# Mutations in a minibinder against a bacterial GP-PDE domain-containing protein

The starting design is an 84-residue minibinder that sets three helices against a bacterial GP-PDE domain-containing protein.

Target sequence: MLCIGHRGAMGHEPENTLLSVAKALELGVDWIEIDVYAVEGELVVIHDDELDRTTNGTGLVMEQSLAYLRSLDAGKGERIPLLREVFELVDRRVGINVELKGPETAVSTLNFLQPYLAAGWDLRQILLSSFRHDELAIARQHHTEVPLGVLLWDNMEVGIPTAQRLQAASVNPWYEGLTELFVREAHAHGLLVLPYTVNEPDDIARLRGWGVDGVFTNYPERVRDAHRQ

Starting design: MTEEERKKREIIIRFLRRFERLLEYFEKRFEKDPNSEELIKEFKRFVRKFDRLREKLLELLNSGSLEALKKFFEDSRIAFVQFL

Here is the predicted structure of the unmutated complex.
């Protein structure tokens, strides 16, 4: 079962920061997950569409200048990262799941990836995921092979059909809405199942027992410790 | 009731279930960390977003088509998943 560090290791360091990503690498994750918005031709790494919860700024991320966003404290003196900085820090050591959080992120992210793929990143180390399934469709229209993850919450019924239509690698459901039957059905269609966000040891054990392919977690050590049991 | 009325009712029920699920999610998180300033800020943001969605839902219930309600329901998912 893959260990996927949610926003890095957000249980230990400020979410979606280079410090959090570095912590996840230290804890031995298989993959890092982070969220992106497109701003002034860059991809900024932040979860919320507003600044107030995780930074000392206010207002909507996409209404700000890049310079302003980069001036903010995102926790412990960390800046809001650029996606470039995450890729350089990770340096092909683990896989990266980029969540396309903002609108109009699919093309920007594929353009961003081109030089990294040319320089030796393996396409199998990349996963583009989104709740915005139209962004995933755009990504597929621009790249026939990039791995896609279909994020699901209250729309589980569209998950497998959408993933099949997009030739996706995975369905990424909310763990509380997931059933063992859904896992078996997804696997019967050749789809990986990657539930989010699984933090409690009992939930980790239950989902491992159902045969999920990986979990998004705030606490990577809990997934690795459950493996020893 | 008409088929259109039944489908509109289903959208309302599903929208209310979304709100209920997020309230339960916030309740569990406050139980674990009742004094979190970050969580309080997040809850205030949730209340503001919900109030905007509630206003739009009322407009569409008063004068919108079934198709407008369906589109609203699908589009509003993005706002709710911000809190997951």
């Amino acid at each position: 079962m893959l260990c996927i560090g949610h926003r890095g290791a957000m249980g230990h360091e400020p979410e979606n920061t280079l410090l959090s990503v570095a912590k996840a690498l230290e804890l031995g994750v298989d993959w890092i997950e982070i969220d992106v918005y497109a701003v002034e031709g860059e991809l900024v790494v932040i979860h919320d569409d507003e600044l107030d919860r995780t930074t000392n700024g206010t207002g909507l991320v996409m209404e700000q200048s890049l310079a302003y966003l980069r001036s903010l404290d995102a926790g412990k003196g960390e800046r809001i990262p650029l996606l470039r900085e995450v890729f350089e820090l990770v340096d092909r050591r683990v896989g990266i799941n980029v969540e396309l959080k903002g609108p109009e992120t699919a093309v920007s992210t594929l353009n961003f990836l081109q030089p990294y793929l040319a320089a030796g990143w393996d396409l199998r180390q990349i996963l583009l995921s989104s709740f915005r399934h139209d962004e995933l469709a755009i990504a597929r229209q621009h790249h026939t092979e990039v791995p896609l993850g279909v994020l699901l919450w209250d729309n589980m019924e569209v998950g497998i059909p959408t993933a099949q239509r997009l030739q996706a690698a995975s369905v990424n459901p909310w763990y509380e809405g997931l059933t063992e039957l859904f896992v078996r059905e997804a696997h019967a269609h050749g789809l990986l199942v990657l539930p989010y966000t699984v933090n409690e040891p009992d939930d980790i054990a239950r989902l491992r027992g159902w045969g999920v392919d990986g979990v998004f977690t705030n606490y990577p050590e809990r997934v690795r410790d459950a493996h020893r049991q | 009731m008409t088929e259109e009325e039944r489908k509109k009712r289903e959208i309302i029920i599903r929208f209310l279930r979304r709100f209920e699920r997020l309230l339960e999610y916030f309740e569990k998180r406050f139980e674990k960390d009742p004094n979190s300033e970050e969580l309080i800020k997040e809850f205030k943001r949730f209340v503001r977003k919900f109030d905007r969605l509630r206003e739009k839902l009322l407009e569409l219930l008063n004068s919108g088509s079934l198709e407008a309600l369906k589109k609203f329901f699908e589009d509003s998912r993005i706002a709710f998943v911000q809190f997951l």

Basic side chains on helix 1 pair with target D154, E157, E176 and E200. Helix 2 meets the acidic run of target D48, D49 and E50, along with target R53. Helix 3 lies against the aromatic target residues F131 and W153. All structures and outcomes here come from computational prediction, not from an assay.

(1) The first mutant combines R14N, K32D and R77Y, replacing residues that form salt bridges with target E157, E200 and D154, respectively. The predicted verdict is detrimental. Y77 lies against target F131, W153, D154 and N155, hydrogen bonding to the last, while N14 and D32 find no steady partner. The lost charge pairs probably outweigh the tyrosine's contacts.

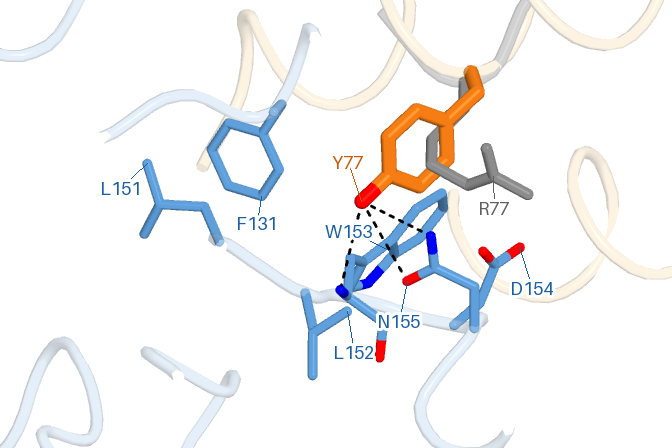
R77Y near target F131, W153, D154 and N155, with the old side chain gray, the new one orange and target residues blue. The close-ups each come from a single predicted structure, whose polar contacts are dashed; the text follows the consensus of the predictions, so the two can differ.

(2) E38D shortens a residue paired with target R53, and A79Q changes one with no steady target contact. The modelled grip is tighter than before, making this the best design so far. D38 keeps the salt bridge and Q79 grazes target D49. Elsewhere, binder Y25, K41 and R52 gain contacts with target W174, R53 and E50, respectively, so the benefit may come from a resettled interface.

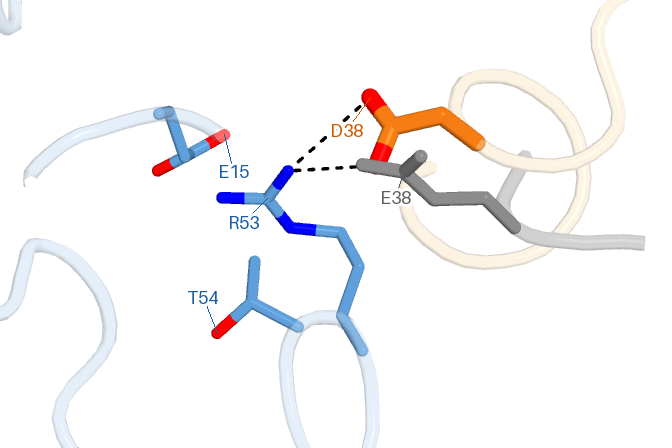
E38D with target E15, R53 and T54.

(3) D38Y, F80M and V81S alter a charged partner of target R53 and two residues resting on target W153, with V81 also touching target F131. Predicted binding is essentially unchanged, and the mutations are not kept. Y38 touches target R53 without a salt bridge, M80 stays on target W153, and S81 retains only target F131. A new backbone hydrogen bond from binder R77 to target W153 may offset the losses.

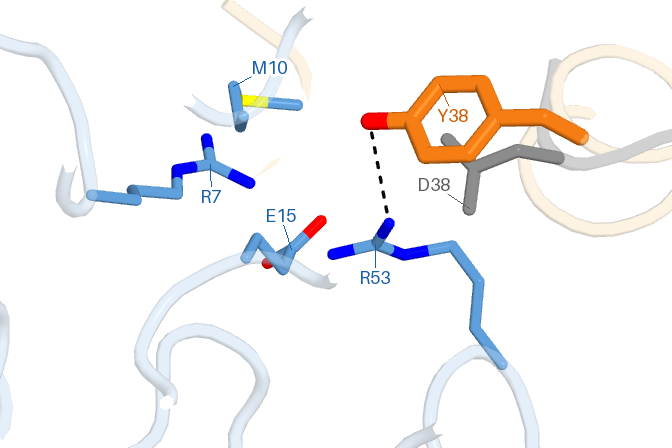
D38Y with target R7, M10, E15 and R53.

(4) L22M and V81A change two residues touching target W153, the valine also meeting target F131. Computed affinity is roughly maintained, and the best design so far stands. M22 still reaches target W153, whereas A81 touches only target F131. The backbone hydrogen bond of binder R77 appears again, suggesting that a small residue at 81 makes room for it.

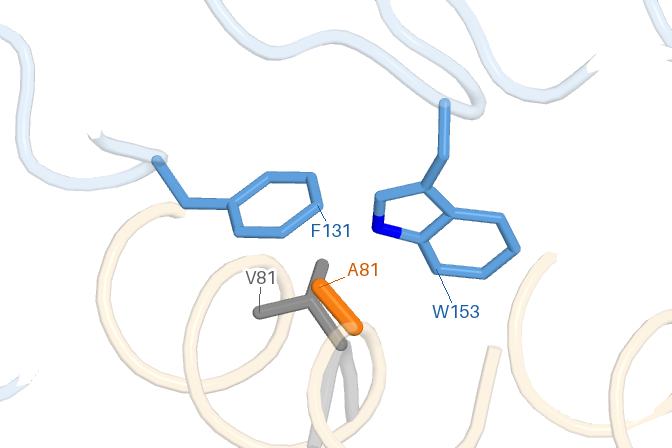
V81A with target F131 and W153.

(5) R21I and R45S accompany V81A. R21 rests on target W153 and W174, R45 pairs with the target's acidic run, and V81 touches target F131 and W153. The prediction suggests better binding, and all three mutations join the best design so far. I21 keeps both tryptophan contacts, S45 grazes target E50, and A81 stays on target F131. Binder R77 gains its backbone hydrogen bond, and binder Q82 settles against target H47 and D48. A nonpolar isoleucine plausibly suits the aromatic rings, but no single mutation can be credited.

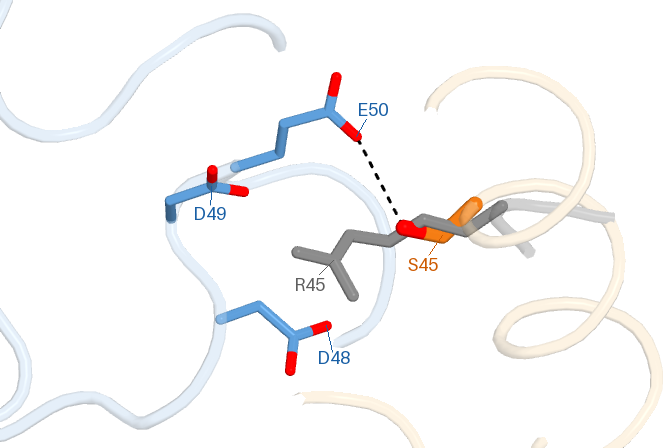
R45S with target D48, D49 and E50.

(6) I21M, K41R and A81M change residues touching the two target tryptophans, target R53 and target F131, respectively. This mutant is expected to bind far less avidly than the best design so far. M21 keeps both tryptophans, R41 adds a hydrogen bond to the backbone of target R53, and M81 extends to target K101. The backbone hydrogen bond from binder R77 to target W153 disappears, so bulk at 81 may displace helix 3.

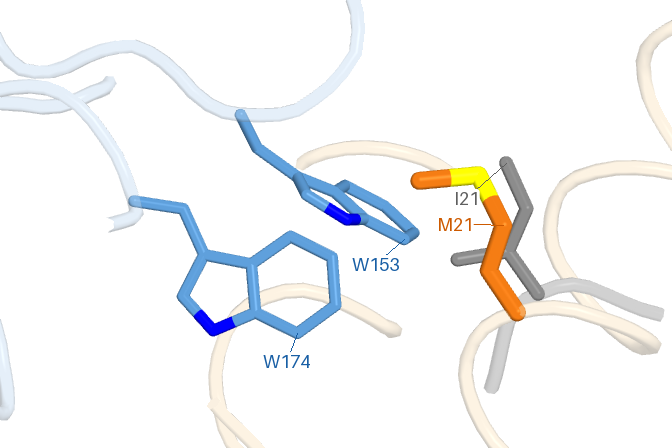
I21M with target W153 and W174.

(7) Y25V, K32R and Q82R replace a tyrosine on target W174, a lysine paired with target E200, and a glutamine against target H47 and D48. The computed effect is detrimental. V25 keeps its contact, R32 loses the salt bridge, and R82 pairs with the whole acidic run. Helix 2 meanwhile loses salt bridges to target E50 and R53, suggesting that the new pairs come at the expense of existing ones.

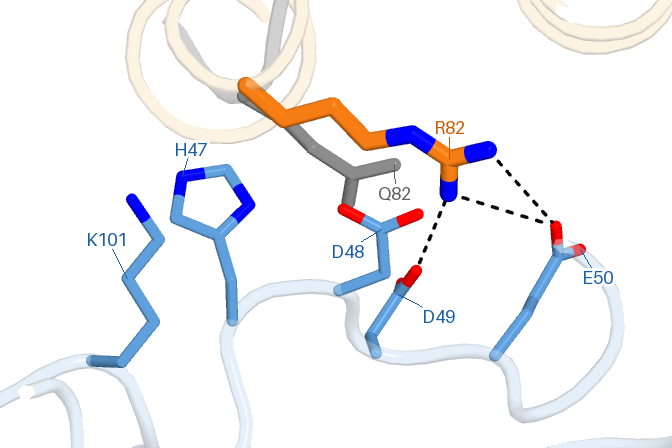
Q82R with target H47, D48, D49, E50 and K101.

(8) K28E reverses a charge paired with target E176, and K41R changes a residue resting on target R53. The predicted grip is looser than before. E28 sits near the like charge of target E176, R41 only brushes target R53, and binder Y25 leaves target W174. Repulsion in place of attraction is a likely cause, although K41R may contribute.

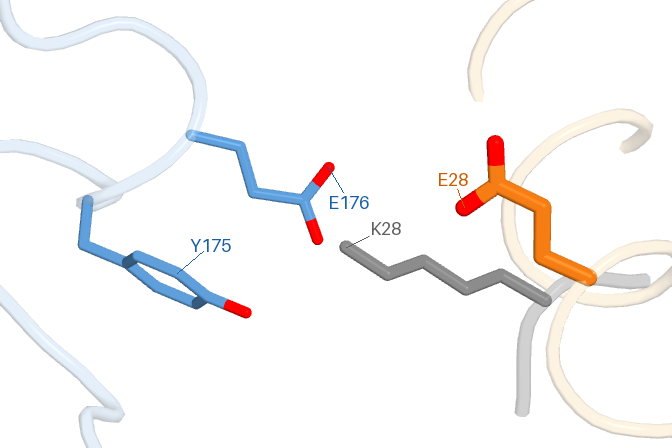
K28E with target Y175 and E176.

(9) S45G and R48D change two neighbours of target E50, which the serine grazes and the arginine holds in a salt bridge. The pair leaves modelled binding about the same and is not carried forward. Neither new residue makes steady target contact. The salt bridge from position 48 seems dispensable, perhaps because binder R52 also pairs with target E50.

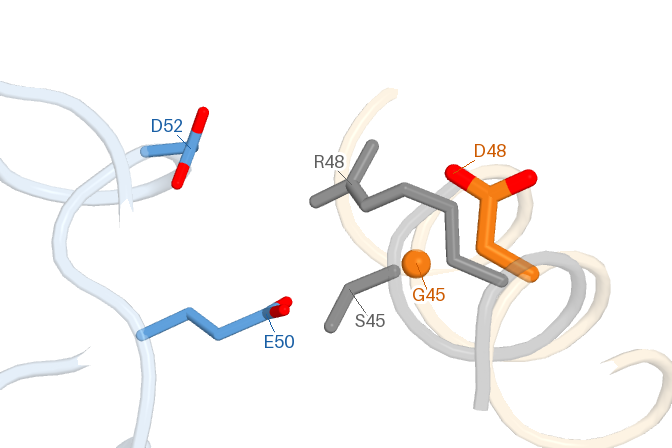
R48D and S45G with target E50 and D52.

(10) L22F enlarges a residue at the fringe of target W153, and R48I removes a partner of target E50. Predicted affinity decreases relative to the best design so far. F22 lies against target W153, I48 has no steady contact, and binder D38 and E42 lose interactions with target R53. Since losing R48 is tolerated in mutant 9, the rigid ring at 22 is the likelier cause.

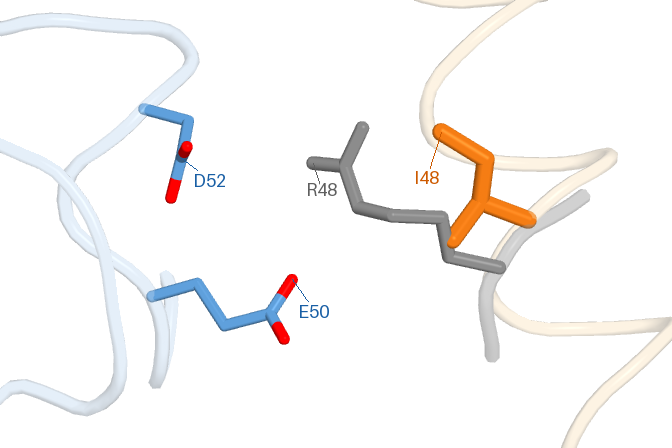
R48I with target E50 and D52.

(11) L22K, D38T and R48S replace the leucine beside target W153 and the residues paired with target R53 and E50. The calculation suggests much poorer binding. K22 contacts target W153, but T38 and S48 are disengaged, and binder K41 and E42 also leave target R53. Releasing that arginine may be costly, as may placing a charge at a formerly nonpolar position.

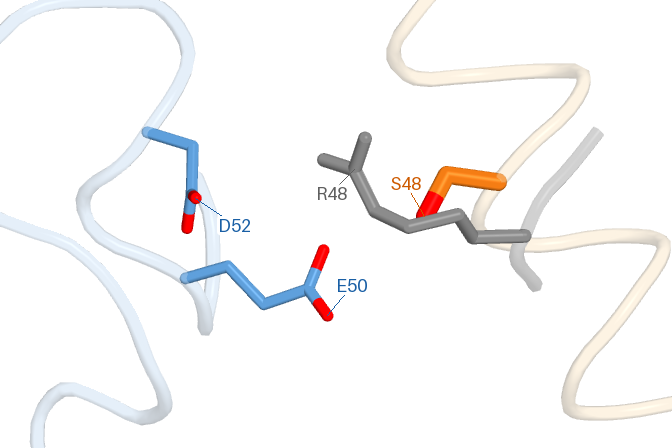
R48S with target E50 and D52.

(12) F80V shrinks a residue on target W153, and Q82H replaces the glutamine against target H47 and D48. The mutant is expected to bind less avidly than the best design so far. Both new residues keep the same partners, although binder R18 no longer lies snugly against target D154. The contacts do not clearly explain the decline.

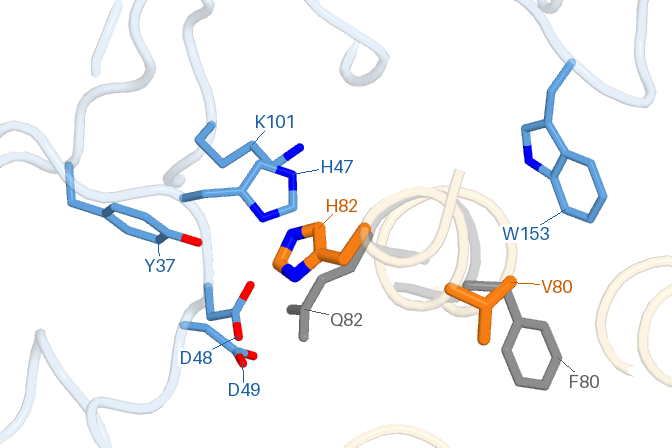
Q82H and F80V with target H47, D48, D49 and W153.

(13) R18M and I21M change two residues on target W153; R18 also pairs with target D154, and I21 touches target W174. The predicted effect is inconsequential, and neither is kept. Both methionines retain those neighbours, without the salt bridge, and binder R77 now pairs with target D154, possibly compensating. Tolerance of M21 here points toward A81M or K41R as the liability in mutant 6.

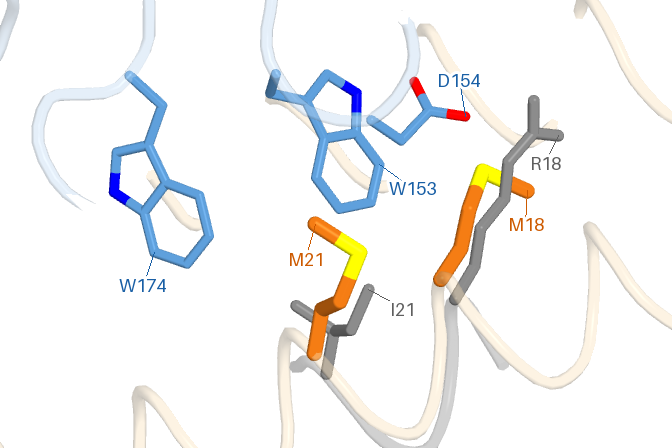
I21M and R18M with target W153, D154 and W174.

(14) K41Q and E42D alter two residues resting on target R53, while Q82S shortens the one against target H47 and D48. The modelled grip is far looser than before. Q41 has no steady contact, D42 skims target R53, and S82 only brushes target R7, H47 and K101. Binder D38 also loses its salt bridge. Weakening two patches at once probably accounts for the large drop.

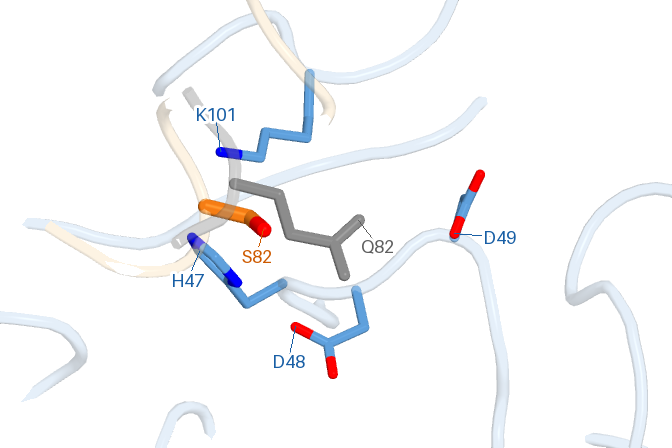
Q82S with target H47, D48, D49 and K101.

(15) I21T changes the residue spanning target W153 and W174, and R48L removes a salt bridge to target E50. Predicted binding is essentially unchanged, and the best design so far stands. T21 touches only target W174 and L48 has no steady partner. Binder L22 closes onto target W153, which may make up for the smaller threonine.

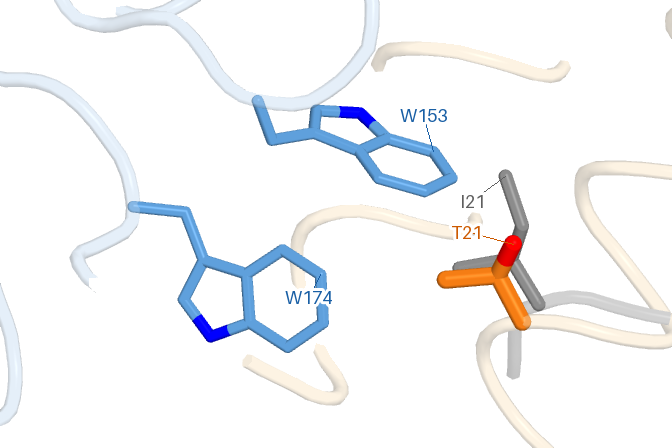
I21T with target W153 and W174.

(16) R18K and L84M replace two residues on target W153; R18 also pairs with target D154, and L84 touches target W174. Computed affinity decreases against the best design so far. M84 keeps both tryptophans and K18 keeps the salt bridge, but binder K18 and F80 both lose target W153. Thinner coverage of that ring is the likely reason.

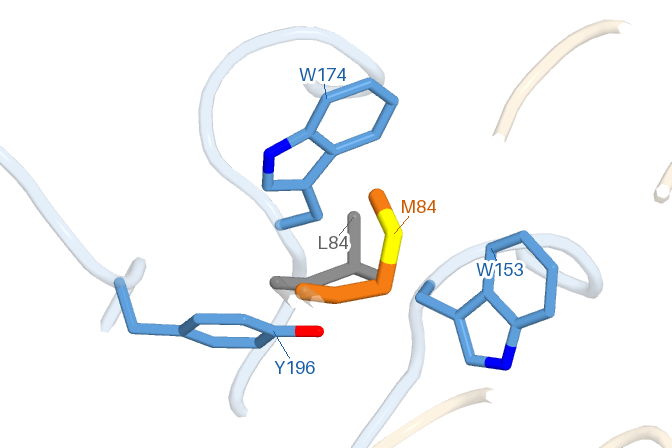
L84M with target W153, W174 and Y196.

The best design overall is mutant 5, which carries R21I, E38D, R45S, A79Q and V81A. It is predicted to bind far better than the starting design, and its interface is modelled with confidence.

Final design: MTEEERKKREIIIRFLRRFEILLEYFEKRFEKDPNSEDLIKEFKSFVRKFDRLREKLLELLNSGSLEALKKFFEDSRIQFAQFL

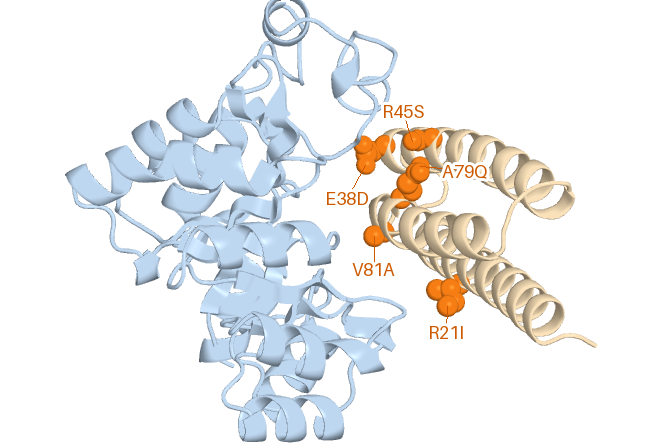
The final complex, with the target pale blue, the binder pale orange and side chains that differ from the start as orange spheres.

Because every mutant combines mutations, preferences at single positions are inferences. The predictions favor broad coverage of target F131, W153 and W174, supplied by binder R18, I21, Y25, R77, I78, F80, A81 and L84. At binder position 18, reaching target W153 appears to matter more than charge. Position 21 accepts isoleucine, methionine or threonine, position 22 suits leucine or methionine, and position 81 is best kept small.

Around this aromatic patch, the predictions favor binder lysines at 28 and 32 opposite target E176 and E200, glutamine at 82 against target H47 and D48, and binder D38, K41 and E42 around target R53. Binder K49 and R52 pair with target D49 and E50, while arginines at 45 and 48 appear unnecessary. Changes to avoid in the binder are acids at 28 or 32, phenylalanine or lysine at 22, methionine at 81, replacement of K41 or Q82, and combinations that release target R53.